# Design review: a minibinder for a Pluralibacter gergoviae fimbrial protein

The starting design is an 83-residue minibinder that lays its N-terminal strand between two strands of a fimbrial protein from Pluralibacter gergoviae, hydrogen-bonding to the backbone of both. A loop and two helices add contacts alongside.

Target sequence: MFRFRLRLCTAIFCLSTAAGSVAAGNGDTLTVLFSGHLLRLNKPCTVNDNKEIRIEFGKVGIHNIADGEYIRDISYALKCSGIGDNSRVYMTINAPTTGDDALTLRSDTSGLGVRILREGQPLALNTAIEINPAAPPHLQAQLVADPKAPLVPKAFTASGSLIVEYL

Starting design: SKIIIIHIFAIATLGDDDDDDDDLEEAKLKLEALKSYLRILEEKEAENADNEDMKEVYARSKANVRREIAEVEEEIEEEEEDQ

Modelled complex:
């Protein structure tokens, strides 16, 4: 009777219990949502709101370049979020150089180039420097000329890149 | 590590002195400089074609330069009509 058949009903109850414990795909779904949300929040740095940096010298008197008076601020924004306090941030001005020094950015004009100034001092090109992203360095561009260069009226262009790397 | 690259370009109009008031010639020189920069930007884009993080940066930069070219071209047309 009676107790043997109850054990058979208990086996059916165990099957029902196993089905009930299949529950919980809900936890997996929630975990995926939070993981996706965290990946979206993990945007480390942006430079200049992804806009190019433009330096306009305007009208330049050829005879005045040698005095070093053509200096322009390089306006850029550096915004770093979601990097750790121990993260190290490096900046490089990457550009082709002219002559033997690492200081003069080559232009489309022979004998005329650009020097980048960090806090008023010449910055070596193609060389990483460590920076504080909360207080980015003040950068300026200065026109520099070979005093022997036979400059003539023309358009002047020069280009390079600002590179930010963080670990 | 992660690398972010933003392009820098410098432009000027060279003249015998910096108080030259030939605005039409200055505008034409600026247009020449912007077109030269657009070509450089397209070359850099091609060199970095496999960098997905830079694709939007290049697209934005080209759009900005093309818009400036159009503005300067309109300025030149207006100056030539007034001449």
């Amino acid at each position: 009777m009676f107790r043997f058949r109850l054990r058979l009903c208990t086996a059916i109850f165990c099957l029902s219990t196993a089905a009930g414990s299949v529950a919980a795909g809900n936890g997996d779904t929630l975990t995926v949502l939070f993981s996706g949300h965290l990946l979206r929040l993990n945007k480390p740095c942006t430079v200049n709101d992804n806009k190019e940096i433009r330096i306009e010298f305007g009208k330049v008197g050829i005879h005045n370049i040698a005095d070093g008076e053509y200096i322009r601020d390089i306006s850029y924004a550096l915004k770093c979020s979601g990097i750790g306090d121990n993260s190290r941030v490096y900046m490089t001005i990457n550009a082709p150089t002219t002559g033997d020094d690492a200081l003069t950015l080559r232009s489309d004009t022979s004998g005329l180039g650009v020097r980048i100034l960090r806090e008023g001092q010449p910055l070596a090109l193609n060389t990483a420097i460590e920076i504080n992203p909360a207080a980015p360095p003040h950068l300026q561009a200065q026109l520099v000329a070979d005093p022997k260069a036979p400059l003539v009226p023309k358009a002047f262009t020069a280009s390079g890149s600002l590179i930010v790397e963080y670990l | 590590s992660k690398i972010i690259i933003i392009h820098i370009f410098a432009i000027a109009t060279l003249g015998d002195d910096d108080d030259d008031d030939d605005d039409l010639e200055e505008a034409k020189l600026k247009l020449e400089a912007l077109k030269s920069y657009l070509r450089i930007l397209e070359e850099k884009e091609a060199e970095n074609a496999d960098n997905e993080d830079m694709k939007e940066v290049y697209a934005r930069s080209k759009a900005n330069v093309r818009r400036e070219i159009a503005e300067v071209e309109e300025e030149i047309e207006e100056e030539e009509e007034d001449q």

Binder residues I4, I6, I8 and L14 meet a largely hydrophobic groove, while E26 and E68 form salt bridges with target K59 and R54. All structures and binding outcomes here are computed predictions, not measurements. Each design is compared with the parent sequence, the best up to that point.

## 1. G15L+E32D

With G15L+E32D, predicted binding is essentially unchanged. At the strand's end, L15 keeps glycine's backbone bonds and adds packing against target K59, while the shorter D32 in the first helix nearly loses target A155. Gain and loss may cancel.

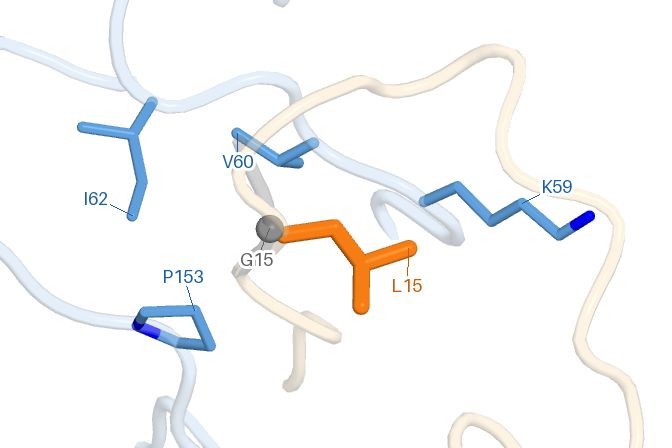
G15L beside target K59, V60 and I62, with the old residue gray, the new one orange and the target blue. Each close-up shows one of several predicted models, with close polar atoms joined by dashes; the description keeps to bonds found in a majority of the models.

## 2. A10Y+L14I

A10Y+L14I scores about level with the parent sequence. Y10 reaches beyond alanine to target I55, F57, L105 and V114. I14 keeps target V60, I62 and F156 but trades L112 and K154 packing for I65. Binder I8 also loses some packing, possibly offsetting the tyrosine's gains.

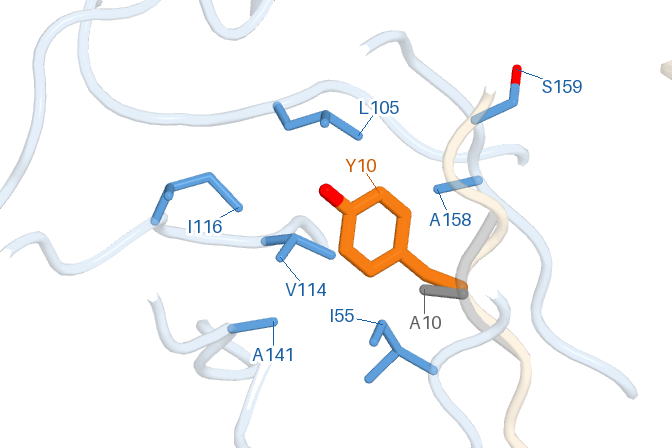
A10Y among target I55, L105, V114 and I116.

## 3. I6L+K30A

The calculation disfavors I6L+K30A. On the strand, leucine gives up target E52 and I53 for K51, which suggests that isoleucine's branching fits better. Helix residue K30 only grazed target E56, though its removal could also contribute.

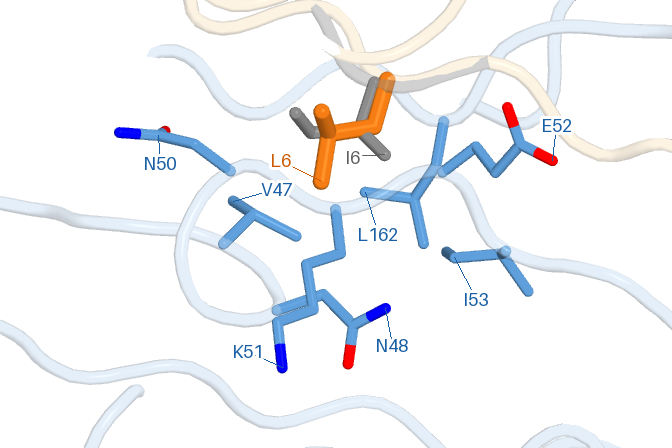
I6L near target V47, K51, E52 and I53.

## 4. S61R

S61R, in the second helix, reduces predicted binding. Arginine forms a salt bridge with target E52, which serine scarcely reached, but binder D20 and R60 lose hydrogen bonds to target K59 and D49. The new charge pair apparently does not repay those losses.

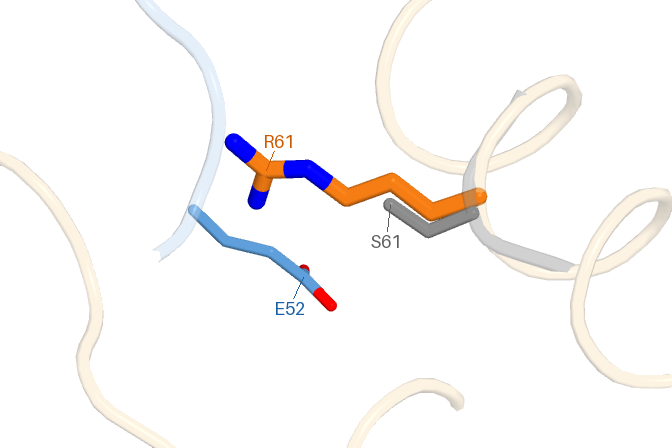
S61R beside target E52, with the old binder laid onto the new pose.

## 5. I4Y+F9Q

The predicted effect of I4Y+F9Q is negative. Y4 leaves target V47 for K43, P44 and Y166, while Q9 exchanges aromatic packing on target E52 and S159 for a hydrogen bond to R54. Either loss of nonpolar contact could be responsible.

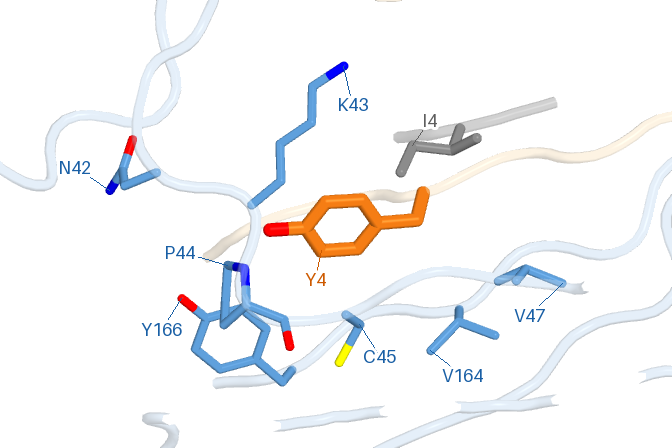
I4Y near target K43, P44, V47 and Y166.

## 6. I8Y+I11H

I8Y+I11H scores far below the parent sequence. The binder cannot be placed reliably, so its new contacts are unknown. I8 sat against target I53, I93 and L162, where a bulky, hydroxyl-bearing ring may not fit, but H11, on the same strand, could share the blame.

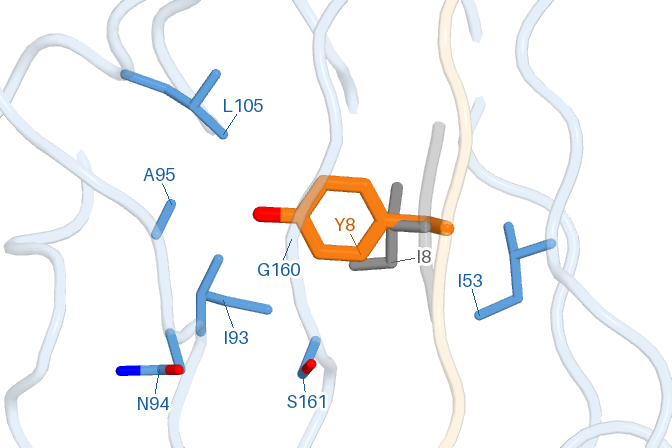
I8Y with target I53, I93, G160 and S161.

## 7. I6F+L14F

Predicted binding is reduced by I6F+L14F. The pose shifts: F6 bonds to the backbone of target G160 instead of L162, taking the site binder I8 held, and F14 packs only against target I62 and P153. The larger rings seem to push the strand out of register.

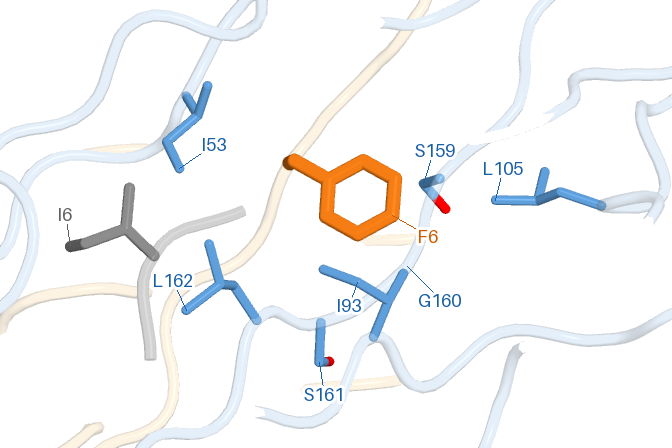
I6F near target I53, I93 and G160, with the old binder laid onto the new pose.

## 8. D18P+K44F

D18P+K44F improves predicted binding and becomes the parent sequence. Loop residue D18 hydrogen-bonded to target Y70 but lay near the like-charged E69. Proline removes that charge, rests on target G61 and makes a backbone bond to K59. In the first helix, F44 reaches target S159, whereas lysine had no lasting contact. Relieved repulsion and added packing may both help.

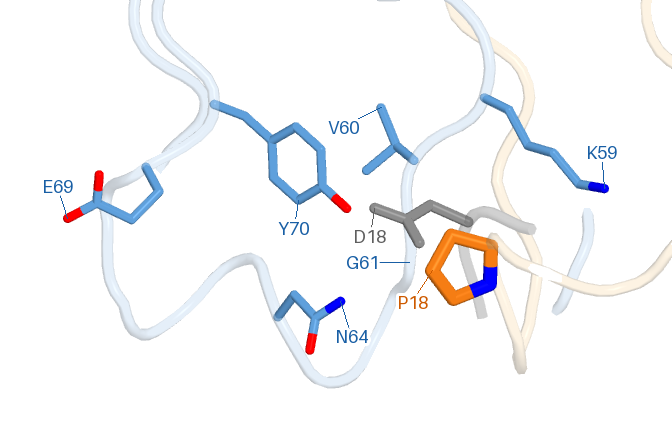
D18P beside target K59, G61, E69 and Y70.

## 9. T13V+P18D

T13V+P18D is disfavored by the calculation. Valine keeps the strand pairing but lacks the hydroxyl that bonded to the backbone of target G58. The restored D18 loses proline's contacts with target K59 and G61. Either change could explain the drop.

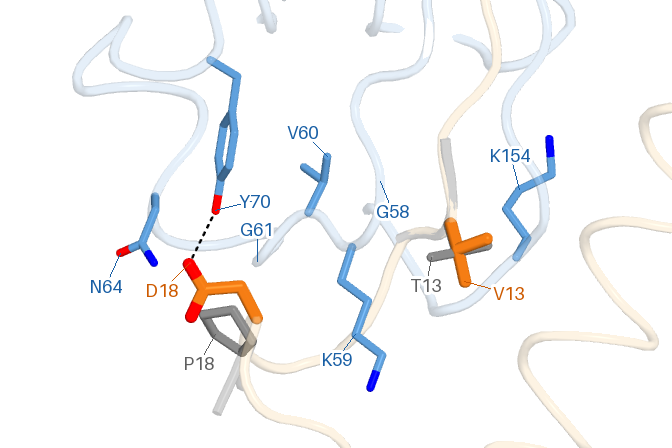
T13V and P18D near target G58, K59, V60 and G61.

## 10. A12G+N51D

A12G+N51D has a strongly negative predicted effect. G12 retains its backbone bond to target F156 but has no methyl group to pack against it, and binder F9 loses target E52 and S159. Loop position 51 has no stable target contact either way, so a looser, more flexible strand is the likelier cause.

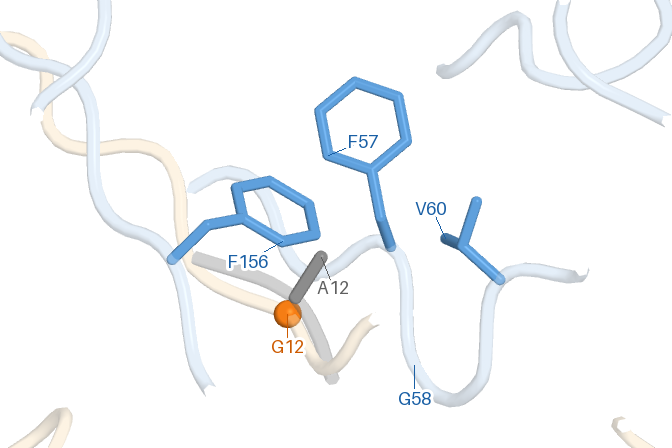
A12G among target F57, V60 and F156.

## 11. L14V+A49K

With L14V+A49K, predicted binding is greatly reduced. The shorter V14 still touches target V60 and I62 but no longer packs against L112, K154 or F156. Binder loop position 49 stays off the interface, which points to an underfilled pocket. The tolerated I14 of design 2 kept its contact with target F156.

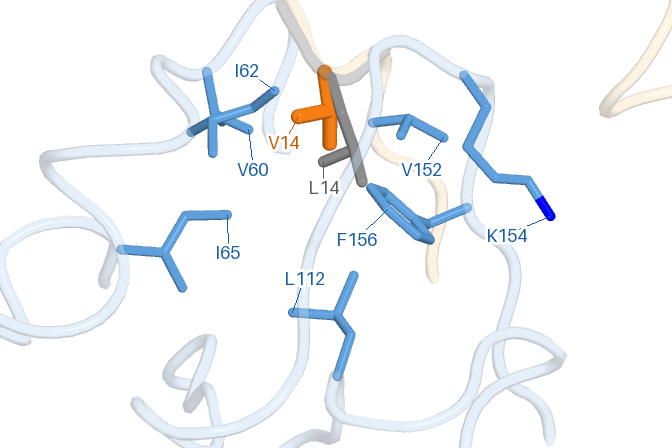
L14V among target V60, I62, L112 and F156.

## 12. I3K+G15F

I3K+G15F scores above the parent sequence and is carried forward. K3 adds target I163 to the existing E165 contact. F15 preserves the backbone bonds to target V60 and I62 and packs against K59, which also forms a salt bridge with binder E26. Covering lysine's nonpolar stem with a ring plausibly helps, though neither change is isolated.

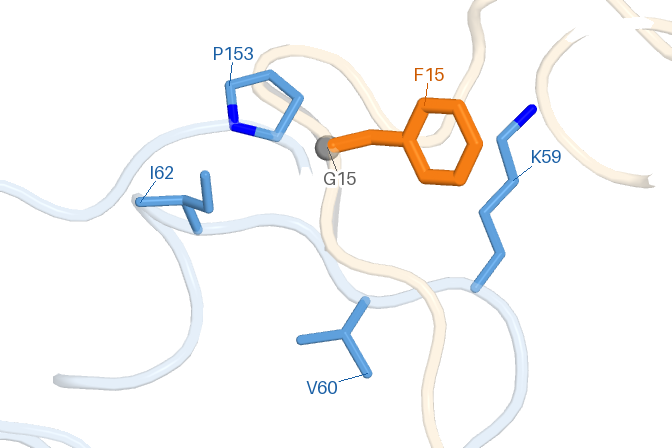
G15F beside target K59, V60, I62 and P153.

## 13. Y37M

The calculation favors Y37M, which joins the parent sequence. This first-helix position still packs against target E52 and R54 but loses tyrosine's hydrogen bond to E52. A flexible side chain may settle there more easily; the contacts alone do not explain the gain.

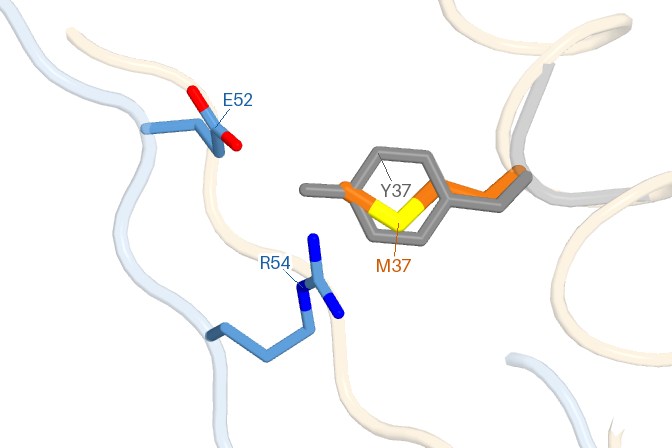
Y37M beside target E52 and R54.

## 14. K3W+A10G

K3W+A10G leaves predicted binding about the same. W3 leans on target E165 instead of I163, and G10 keeps the backbone bond to target A158. Unlike binder A12, A10 had no steady packing to lose, which may be why glycine is tolerated here.

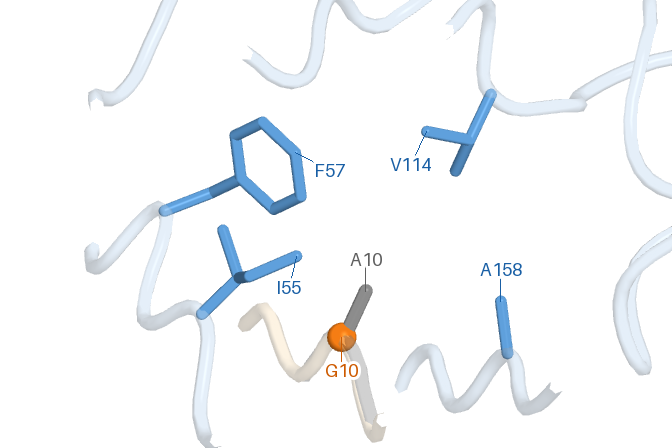
A10G near target I55, F57, V114 and A158.

## 15. K3T

The predicted effect of K3T is neutral. Threonine only brushes target I163, where lysine packed. That contact appears dispensable, hinting that F15 matters more than K3 in design 12.

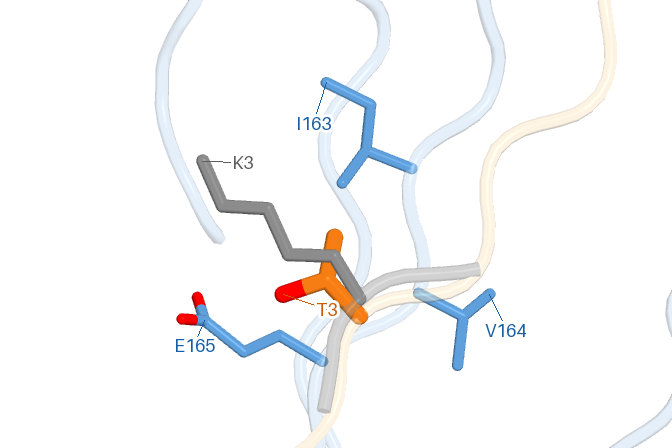
K3T beside target I163, V164 and E165.

## 16. H7G

H7G scores below the parent sequence. Backbone pairing with target I53 survives, but the hydrogen bond to target S161 disappears, and binder F44 loses target S159. Histidine probably helps secure the middle of the strand, which glycine may also make more flexible.

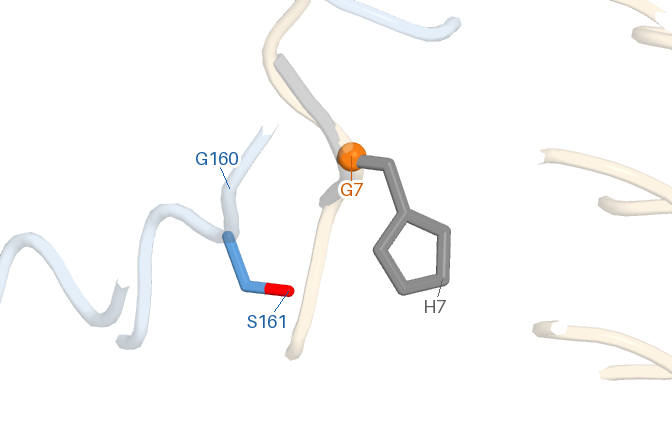
H7G beside target G160 and S161.

## 17. F15L+L29V

The calculation strongly disfavors F15L+L29V. L15 keeps the same partners as phenylalanine, while helix position 29 moves from target K154 to A155. Binder H7, T13 and P18 each lose a hydrogen bond to the target, suggesting a wider loosening that cannot be assigned to either change alone.

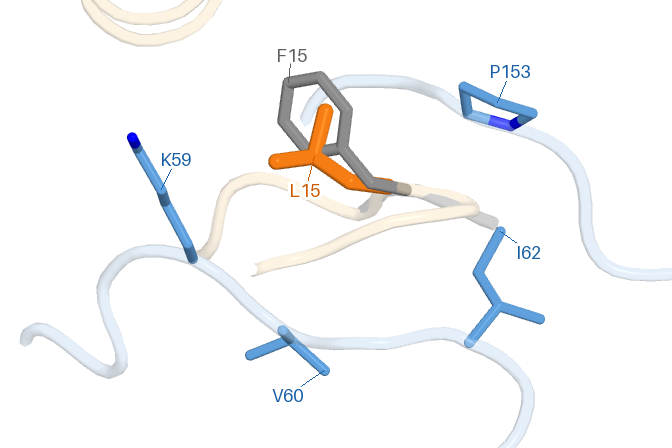
F15L near target K59, V60, I62 and P153.

## 18. I6V+I11L

Predicted binding is roughly unchanged by I6V+I11L. V6 loses target N50 but, being beta-branched like isoleucine, may keep the fit that L6 lost: it still contacts target V47, E52 and I53. L11 shifts its packing from target E56 to R54 with backbone pairing intact.

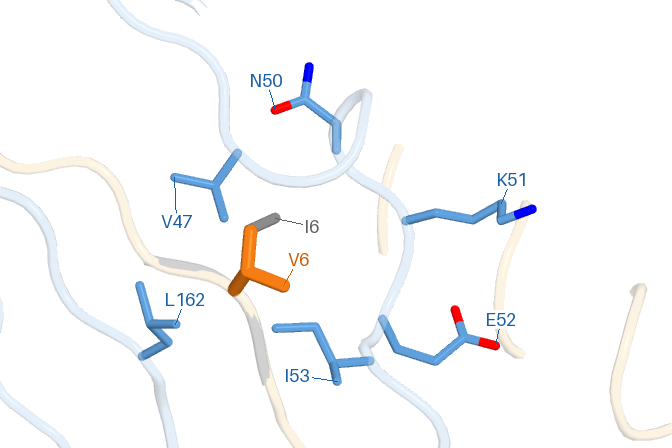
I6V among target V47, N50, E52 and I53.

## The resulting sequence and what the target wants

The best is design 13, carrying I3K+G15F+D18P+Y37M+K44F. Its predicted binding is far above that of the starting design, and its interface is modelled with confidence.

Final design: SKKIIIHIFAIATLFDDPDDDDDLEEAKLKLEALKSMLRILEEFEAENADNEDMKEVYARSKANVRREIAEVEEEIEEEEEDQ

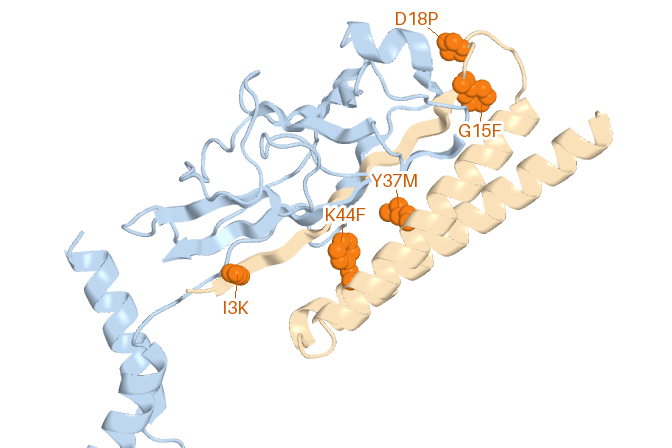
The final complex, with the target pale blue, the binder pale orange and side chains that differ from the start as orange spheres.

The predictions favor a binder strand paired to the target's backbone on both sides, with side chains sized to the groove: isoleucine at 4 and 8, isoleucine or valine at 6, alanine at 12, and leucine or isoleucine at 14. Between these, they favor hydrogen-bonding H7 and T13 and aromatic F9 and F15. Binder positions 3 and 10 accept a wide range of sizes.

Beyond the strand, the calculation prefers proline to aspartate at 18, near target E69, along with methionine at 37 and phenylalanine at 44. Many of these preferences come from paired changes and remain inferences.

The changes to avoid, on these predictions, are aromatic rings at 4, 6, 8 or 14, glycine at 7 or 12, valine at 14, shrinking 15 and 29 together, and arginine at 61 despite its salt bridge.